The target is a DUF2202 domain-containing protein from Thermococcaceae.

Target sequence: MDMVLQLIEKYNLTDPVEGKGIGEFSNPEIQALYNQLVARGEESEIEALKVGALIEEIDIKDLEEWLSKVDNEDIKIVFENLMEGSKNHLRAFTKVLANNYGVKYSPQVLSEEEYQSIVGN

Starting nanobody, numbered straight along the chain: QVQLQESGGGLVQAGGSLRLSCAASGTTFSRTNMGWYRQAPGKERELVAGIYPADITVYADSVKSRFTISRDNAKNTVYLQMNSLKPEDTAVYYCAAGSLLLLRYDYWGQGTQVTVSS

Computed backbone of the complex, before any changes:
């Protein structure tokens, strides 16, 4: 599956903008960041996997902060499920990097301790 | 508890260069988003350049190819190299730092004035 399409769908879920197409964002800084990530991921399959892992780290951190602030239990359940999915994707991307390319991913957003608690299990 | 200290602003002739610096303390510098924003009189604050984990950089279209954002993790400092300056670059420039949560900037410097004379 195209990792770029997966990232687009994930960003549309976390920053929904009514009437916007895939990869379109109302915040120009988010749009510029998205465009840079797509460009980097198109350089090679290894870079695409690293971009995927970076996106999942960002999402995990984002969801952790939202969970610390949310009072609504139904919303907490949704965020917890999204966070668990992001952790699974992080494990998958880093496993493919290691097994298929011999590349050890180093966390860019998560602390080393947080990262190892997710991928080391 | 992040503290930001900007420096390097001033008066410069059109076509000239300036280098802004933003020293940061109280954060894991390499793992945060940092940015430069500017605000001219009567205008809204706008993004100039951002630097993110994995050395990802973004630029406003108006400054692309003329400005360069960079960082020195050993000095906990972010730089904005501004070349080929134009009068329309005249503004107060703010350094910002924040979490990656929706590119939120929780900490802002006091700003440094850049004035480009024609």
């Amino acid at each position: 599956m195209d990792m770029v399409l997966q990232l687009i769908e994930k960003y549309n879920l976390t920053d929904p903008v009514e009437g916007k197409g895939i990869g379109e964002f109302s915040n120009p800084e988010i749009q510029a960041l998205y465009n840079q990530l797509v460009a980097r991921g198109e350089e090679s399959e290894i870079e695409a996997l690293k971009v995927g892992a970076l996106i999942e780290e960002i999402d995990i951190k984002d969801l952790e902060e939202w969970l610390s602030k949310v009072d609504n239990e139904d919303i907490k359940i949704v965020f917890e499920n999204l966070m668990e999915g992001s952790k699974n994707h992080l494990r998958a991307f880093t496993k493919v990097l290691a097994n298929n390319y011999g590349v050890k991913y180093s966390p860019q957003v998560l602390s080393e301790e947080e990262y190892q608690s997710i991928v080391g299990n | 508890q992040v503290q930001l200290q900007e420096s390097g602003g001033g008066l410069v002739q059109a076509g000239g260069s300036l280098r802004l610096s933003c020293a940061a303390s109280g954060t894991t510098f390499s793992r945060t988003n940092m940015g430069w924003y500017r605000q001219a009189p009567g205008k809204e604050r706008e993004l100039v350049a951002g630097i993110y984990p994995a050395d990802i950089t973004v630029y406003a279209d108006s400054v692309k190819s003329r400005f360069t954002i960079s960082r020195d993790n050993a000095k906990n400092t972010v730089y904005l190299q501004m070349n080929s300056l134009k009068p329309e670059d005249t503004a107060v420039y703010y350094c910002a730092a924040g979490s990656l949560l929706l590119l939120r900037y929780d900490y802002w410097g006091q700003g440094t004035q850049v004035t480009v004379s024609s």

The structures here are computer models, and every effect on binding is a computed estimate that no experiment has tested.

What happens when Y52M in CDR2 is combined with L103V in CDR3, starting from the design above, which serves as the first reference?

Prediction: the Y52M/L103V mutant is predicted to be deleterious, so the reference stays as it is. In the reference, Y52 hydrogen-bonds to the target's E29 and packs against E29 and L33, while L103 packs against E29, I30 and L33. The mutant's model is too uncertain to show what replaces these contacts. A likely factor is that methionine has no hydroxyl with which to keep the hydrogen bond to E29, though the two substitutions are not separated.

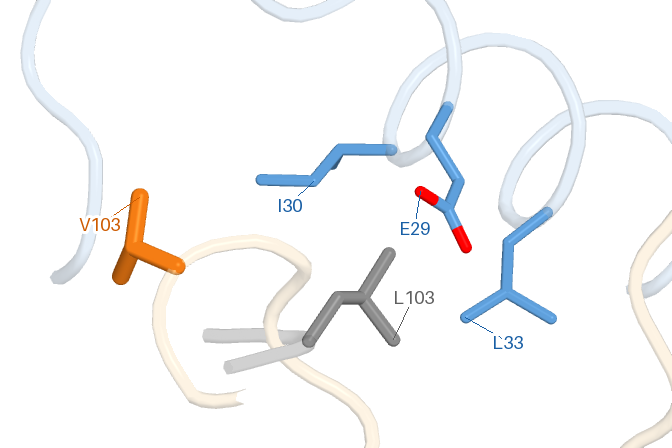
L103V laid onto the earlier design's pose near the target's E29, I30 and L33, with the old side chain gray, the new one orange and target residues blue. The close-ups each come from a single predicted structure, whose polar contacts are dashed; some don't hold up in repeat predictions, and the text doesn't count them.

What does the T57L/L100T mutant do, with one substitution in CDR2 and one in CDR3?

Prediction: this pair is predicted to be beneficial, and both substitutions enter the reference. Position 57 changes little: threonine and leucine alike only graze the target's Q36. At position 100, leucine packs against the target's I58, whereas threonine packs against D62. Threonine's polar side chain is probably more at ease beside an acidic residue than leucine's would be. That points towards L100T, but T57L came with it, and the gain can't be assigned to either alone.

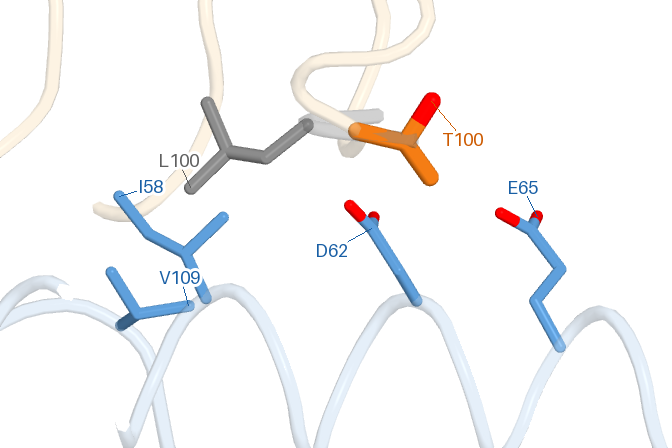
L100T near the target's I58, D62, E65 and V109.

How does the reference respond to R104Q/Y105R, two neighboring substitutions in CDR3?

Prediction: the mutant is predicted to be neutral, and neither substitution is carried forward. R104 sits close to the target's K69, a meeting of two positive charges, and Q104 makes no steady contact with the target. Y105 hydrogen-bonds to and packs against E29; R105 forms a salt bridge with that same residue, as suits opposite charges. Meanwhile L103 loses its packing on E29. Gains and losses may roughly cancel, but the contacts can't show that directly.

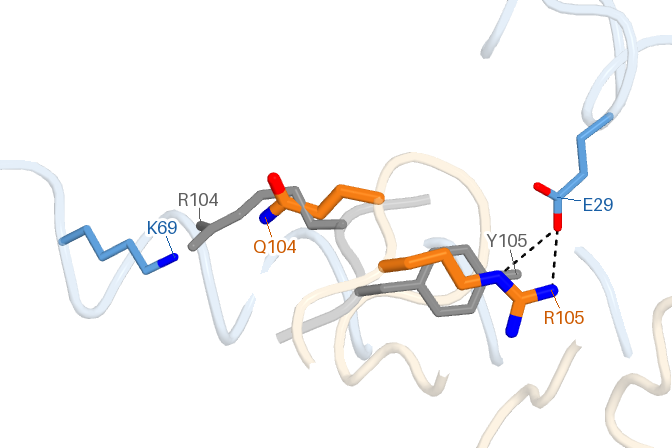
R104Q and Y105R near the target's E29 and K69.

What if CDR2 takes I56N while CDR3 takes L101W?

Prediction: I56N/L101W is predicted to be strongly deleterious, and the reference is kept. I56 lies against the target's L33, Q36, L37 and R40, and L101 packs against L33 and I58. No reliable arrangement emerges for the mutant, so its new contacts can't be read. Asparagine's polar side chain is probably a poor match for the greasy L33 and L37, but the bulkier tryptophan arrives at the same time and may share the blame.

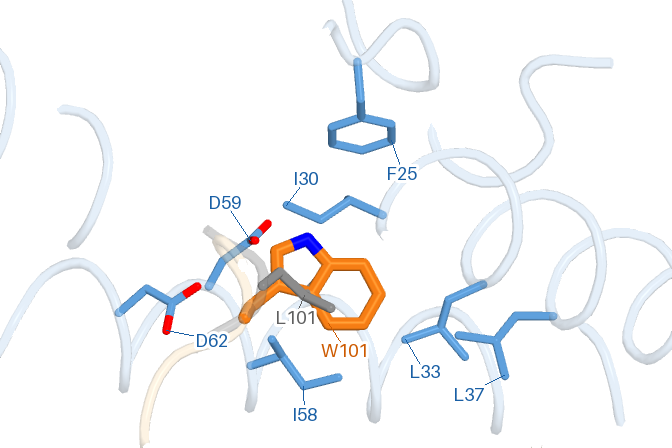
L101W near the target's F25, I30, L33, L37, I58, D59 and D62.

What is the effect of R31L in CDR1 together with S99D in CDR3?

Prediction: a large deleterious effect is predicted, leaving the reference unchanged. The side chain of R31 hydrogen-bonds to the backbone of the target's P107 and L110 and packs against V109 and L110. S99 makes only slight contact with K61, D62 and E65. The mutant's own interface is not modelled with confidence. Leucine can't form side-chain hydrogen bonds, which probably matters here, although the part played by S99D remains unknown.

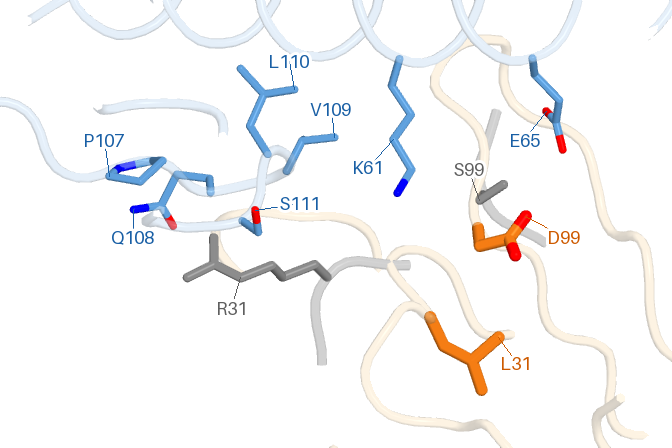
R31L and S99D laid onto the earlier design's pose, near the target's K61, E65, P107, Q108, V109, L110 and S111.

What follows from Y52F/T100G, which trims a hydroxyl in CDR2 and a side chain in CDR3?

Prediction: the Y52F/T100G mutant is predicted to be strongly deleterious, and the reference stands. Y52 both hydrogen-bonds to the target's E29 and packs against E29 and L33; T100 packs against D62. The model of the mutant is too unsure to reveal new contacts. Phenylalanine keeps the aromatic ring but lacks the hydroxyl, so losing the hydrogen bond to E29 is a plausible cause. T100G could contribute as well.

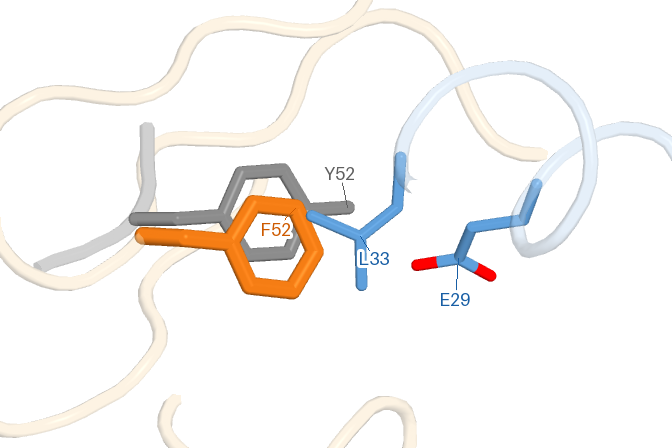
Y52F near the target's E29 and L33.

What does a triple mutant do, with I56L and V58N in CDR2 and L101F in CDR3?

Prediction: I56L/V58N/L101F is predicted to be beneficial, and all three substitutions join the reference. L56 keeps the packing on the target's Q36 and L37 but gives up L33 and R40. N58 merely grazes E29 and A32, where V58 had packed against A32 and L33. F101 still packs against L33 and I58, adds V109, and makes a backbone hydrogen bond to D62. Elsewhere, A54 gains packing on the target's L54, L57 gains a backbone hydrogen bond to Q36, and T100 gains packing on E65, while R31 loses its hydrogen bond to P107 and P53 its packing on Q108. The larger, aromatic surface of phenylalanine may help, but the three substitutions are not tested apart.

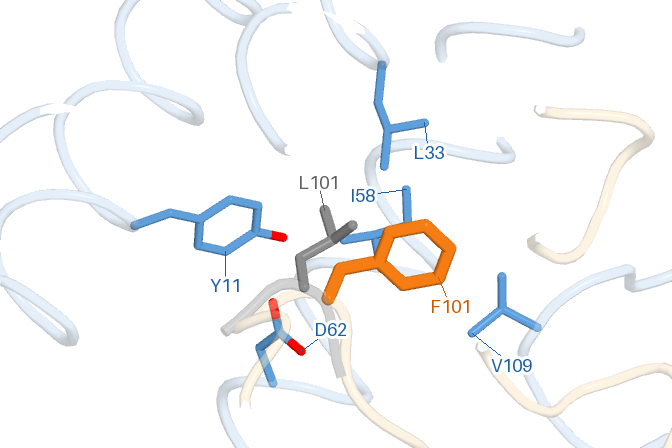
L101F near the target's Y11, L33, I58, D62 and V109.

How does A54G in CDR2 fare alongside T100L in CDR3?

Prediction: together they are predicted to be strongly deleterious, and the reference does not change. Residue 54 keeps its backbone hydrogen bond to the target's R40, but glycine loses the packing that A54 has on the target's L54 and Q108. At position 100, packing moves from E65 to I58. Glycine has no side chain to fill the space alanine occupied, which may explain part of the loss; T100L may explain the rest.

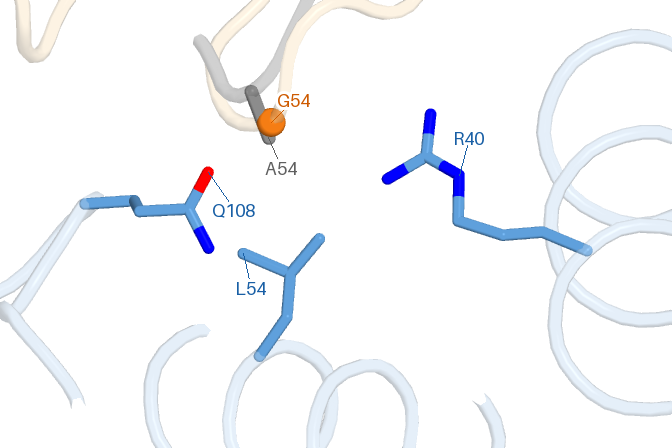
A54G near the target's R40, L54 and Q108.

What if T100L is paired with L57I in CDR2 instead?

Prediction: L57I/T100L is predicted to be deleterious, though not drastically, and the reference is retained. The backbone hydrogen bond from residue 57 to the target's Q36 survives the substitution. L100 packs against D62 and E65, where T100 packs against E65 alone, so the contact list shows no loss. One possible reason is that leucine's greasy side chain gains little beside two acidic residues.

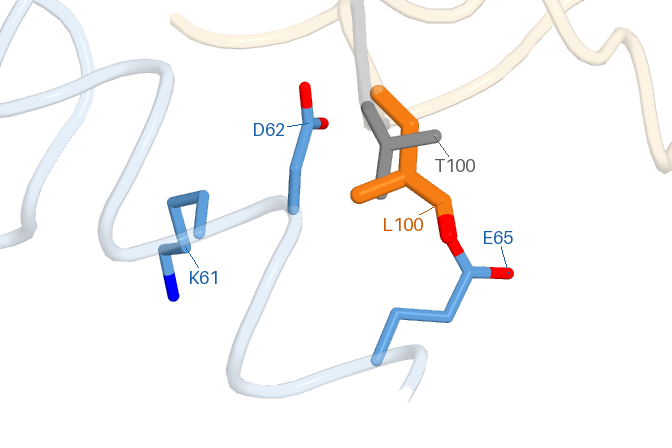
T100L near the target's K61, D62 and E65.

What happens with R31K in CDR1, L56I in CDR2 and F101L in CDR3?

Prediction: the triple mutant is predicted to be strongly deleterious, and none of it is adopted. K31 still hydrogen-bonds to the target's L110 backbone, adds P107, and packs against V109 and L110, losing only S111. I56 packs against L33 and L37 rather than Q36 and L37. L101 keeps L33 and I58 but loses V109 and the backbone hydrogen bond to D62. There are gains too: S99 hydrogen-bonds to E65 and R104 packs against W66, while L102 leaves W66 and T100 shifts from E65 to D62. These mixed changes don't account for so large a drop.

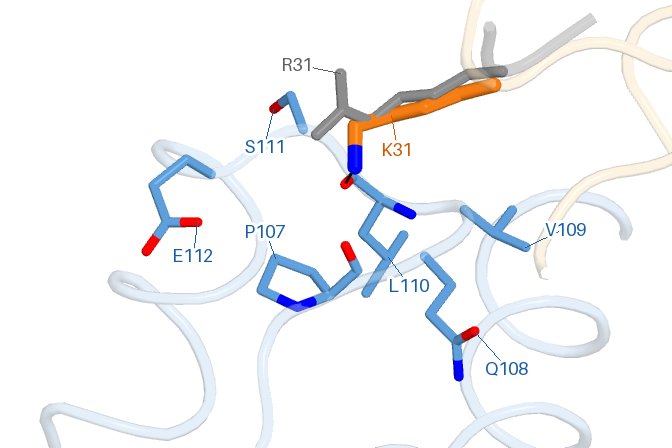
R31K near the target's P107, Q108, V109, L110, S111 and E112.

What does Y105R do in CDR3 when its partner is F29V in CDR1?

Prediction: F29V/Y105R is predicted to be beneficial, and both substitutions pass into the reference. Neither F29 nor V29 makes steady contact with the target. R105 replaces the hydrogen bond from Y105 to the target's E29 with a salt bridge, and R31 regains its hydrogen bond to the backbone of P107. In exchange, F101 loses packing on L33, and L102 loses packing on D62. The attraction between arginine and glutamate is a reasonable explanation, but Y105R looked neutral beside R104Q, so its benefit may depend on its company.

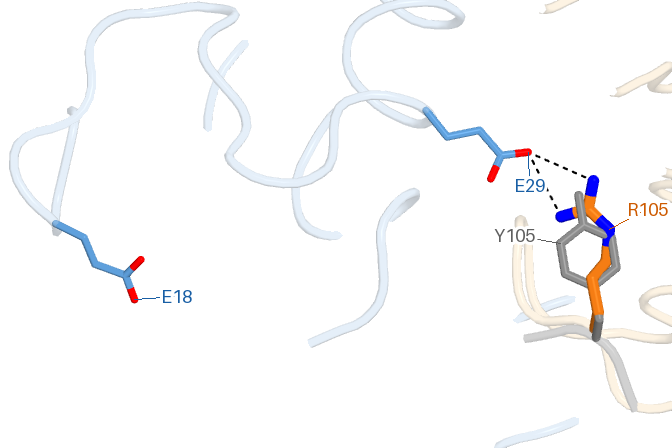
Y105R near the target's E18 and E29.

How does the reference take L56A/L57Y, two adjacent substitutions in CDR2?

Prediction: a strongly deleterious effect is predicted, so the reference remains. L56 packs against the target's Q36 and L37, while A56 only brushes L33, Q36 and R40. Y57 preserves the backbone hydrogen bond to Q36. R104 gains a salt bridge with E65, yet R31 loses its packing on V109, L110 and S111. Alanine's small side chain probably covers too little of this surface, with L57Y as a possible second cause.

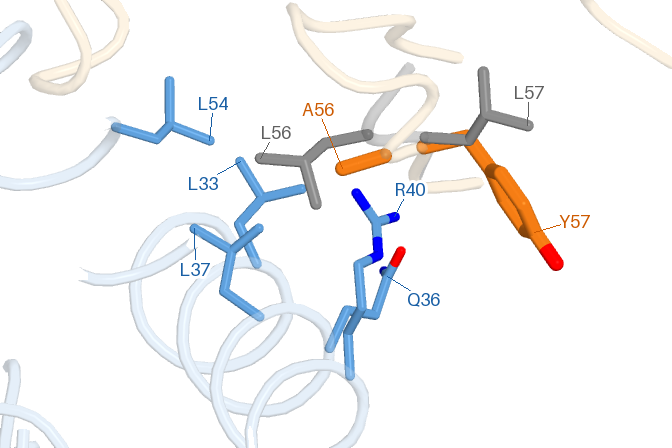
L56A and L57Y near the target's L33, Q36, L37, R40 and L54.

What if R31K returns with P53S in CDR2 and L102M in CDR3?

Prediction: this mutant is predicted to be strongly deleterious, and the reference is untouched. R31 hydrogen-bonds to the backbone of the target's P107 and L110 and packs against V109, L110 and S111; P53 packs against V109; L102 has no steady contact to lose. The mutant's model is not dependable enough to compare. Serine is more polar than proline and may suit V109 less well, but the three effects can't be separated.

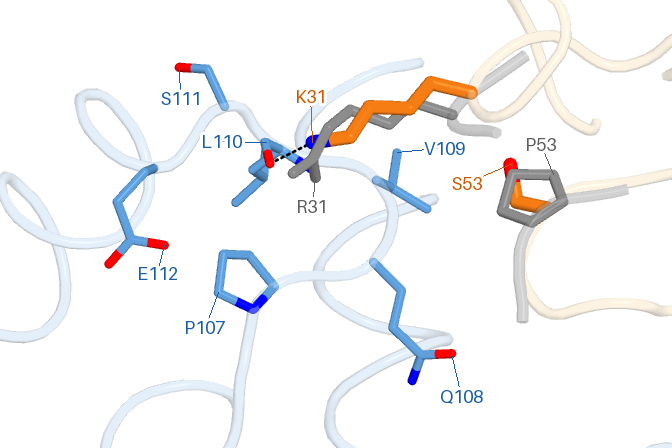
R31K and P53S near the target's P107, Q108, V109, L110, S111 and E112.

What is the outcome of R31Y in CDR1 with L103G in CDR3?

Prediction: R31Y/L103G is predicted to be strongly deleterious, and the reference holds. Y31 packs against the target's Q108 but has none of R31's hydrogen bonds to P107 and L110. G103 makes no steady contact, whereas L103 packs against E29, I30 and L33. New packing of T100 on D62 and of L102 on I30, plus a backbone hydrogen bond from L102 to D62, doesn't offset this. Glycine's missing side chain probably costs greasy contact, alongside whatever R31Y costs.

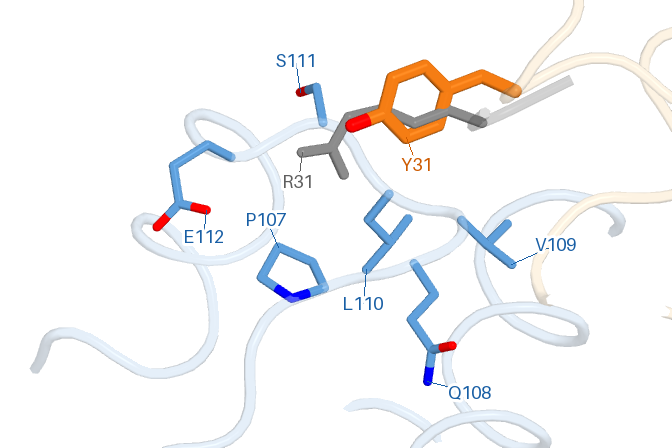
R31Y near the target's P107, Q108, V109, L110, S111 and E112.

What does P53L in CDR2 do together with L103F in CDR3?

Prediction: the pair is predicted to be strongly deleterious, and the reference is kept. P53 packs against the target's V109, and L103 against E29, I30 and L33. The mutant's contacts can't be modelled reliably. Phenylalanine is larger than leucine and may not fit where L103 sits, but P53L is an equally open suspect.

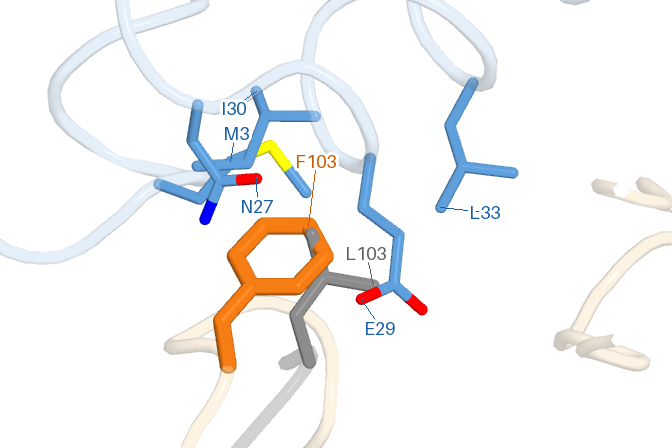
L103F laid onto the earlier design's pose, near the target's M3, N27, E29, I30 and L33.

How does a mutant with R31Q in CDR1 and F101Y/R104W in CDR3 behave?

Prediction: it is predicted to be strongly deleterious, and the reference is unchanged. Q31 only skims the target's Q108, V109 and L110, losing R31's hydrogen bonds. Y101 packs against I58 rather than W66. W104 packs against E65 and W66, replacing an arginine that sat near the like-charged K69; D106 gains a salt bridge with K69, and T100 packs against D62. Despite these gains the prediction falls, perhaps because glutamine is shorter than arginine and can't reach as well.

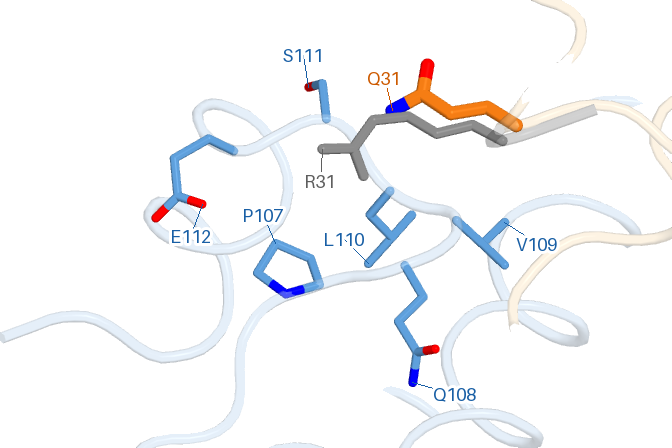
R31Q near the target's P107, Q108, V109, L110, S111 and E112.

The reference now standing is the best design overall, carrying F29V/I56L/T57L/V58N/L100T/L101F/Y105R. It is predicted to be strongly beneficial relative to the start, with moderate confidence in its modelled interface.

Final nanobody: QVQLQESGGGLVQAGGSLRLSCAASGTTVSRTNMGWYRQAPGKERELVAGIYPADLLNYADSVKSRFTISRDNAKNTVYLQMNSLKPEDTAVYYCAAGSTFLLRRDYWGQGTQVTVSS

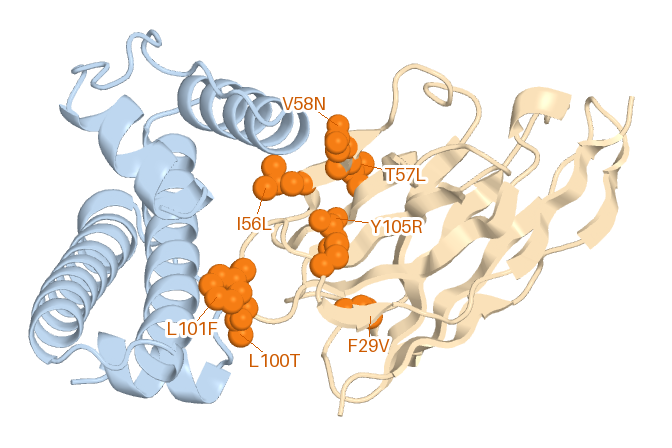
The whole final complex, with the target pale blue, the binder pale orange and the side chains that differ from the start shown as orange spheres.

What does this target want from a binder? The predictions favor a design that meets E29 with polar or charged groups and the nearby I30 and L33 with a greasy one. Y52 and R105 serve E29, while L103 covers all three; M or F at 52, and V, G or F at 103, all appear in mutants predicted to be worse. At the target's 107–111 loop, R31 is favored for its side-chain hydrogen bonds and packing. Mutants with L, K, Y or Q there are all predicted to do much worse, though always with other substitutions present, and K can keep most of the contacts.

In CDR2, a mid-sized greasy residue at 56 suits Q36 and L37, with L in the best design and N or A best avoided. A54 is worth keeping for its small side chain, and P53 for its packing on V109. In CDR3, T100 looks preferable to L or G near the acidic D62 and E65, and F101 offers an aromatic surface that packs against W66 in the final model. R104 remains an unsettled spot: it sits near the like-charged K69, yet neither Q nor W, each tested in company, is predicted to improve on it. Since no substitution was tested alone, each of these preferences is a lead to check, not a rule.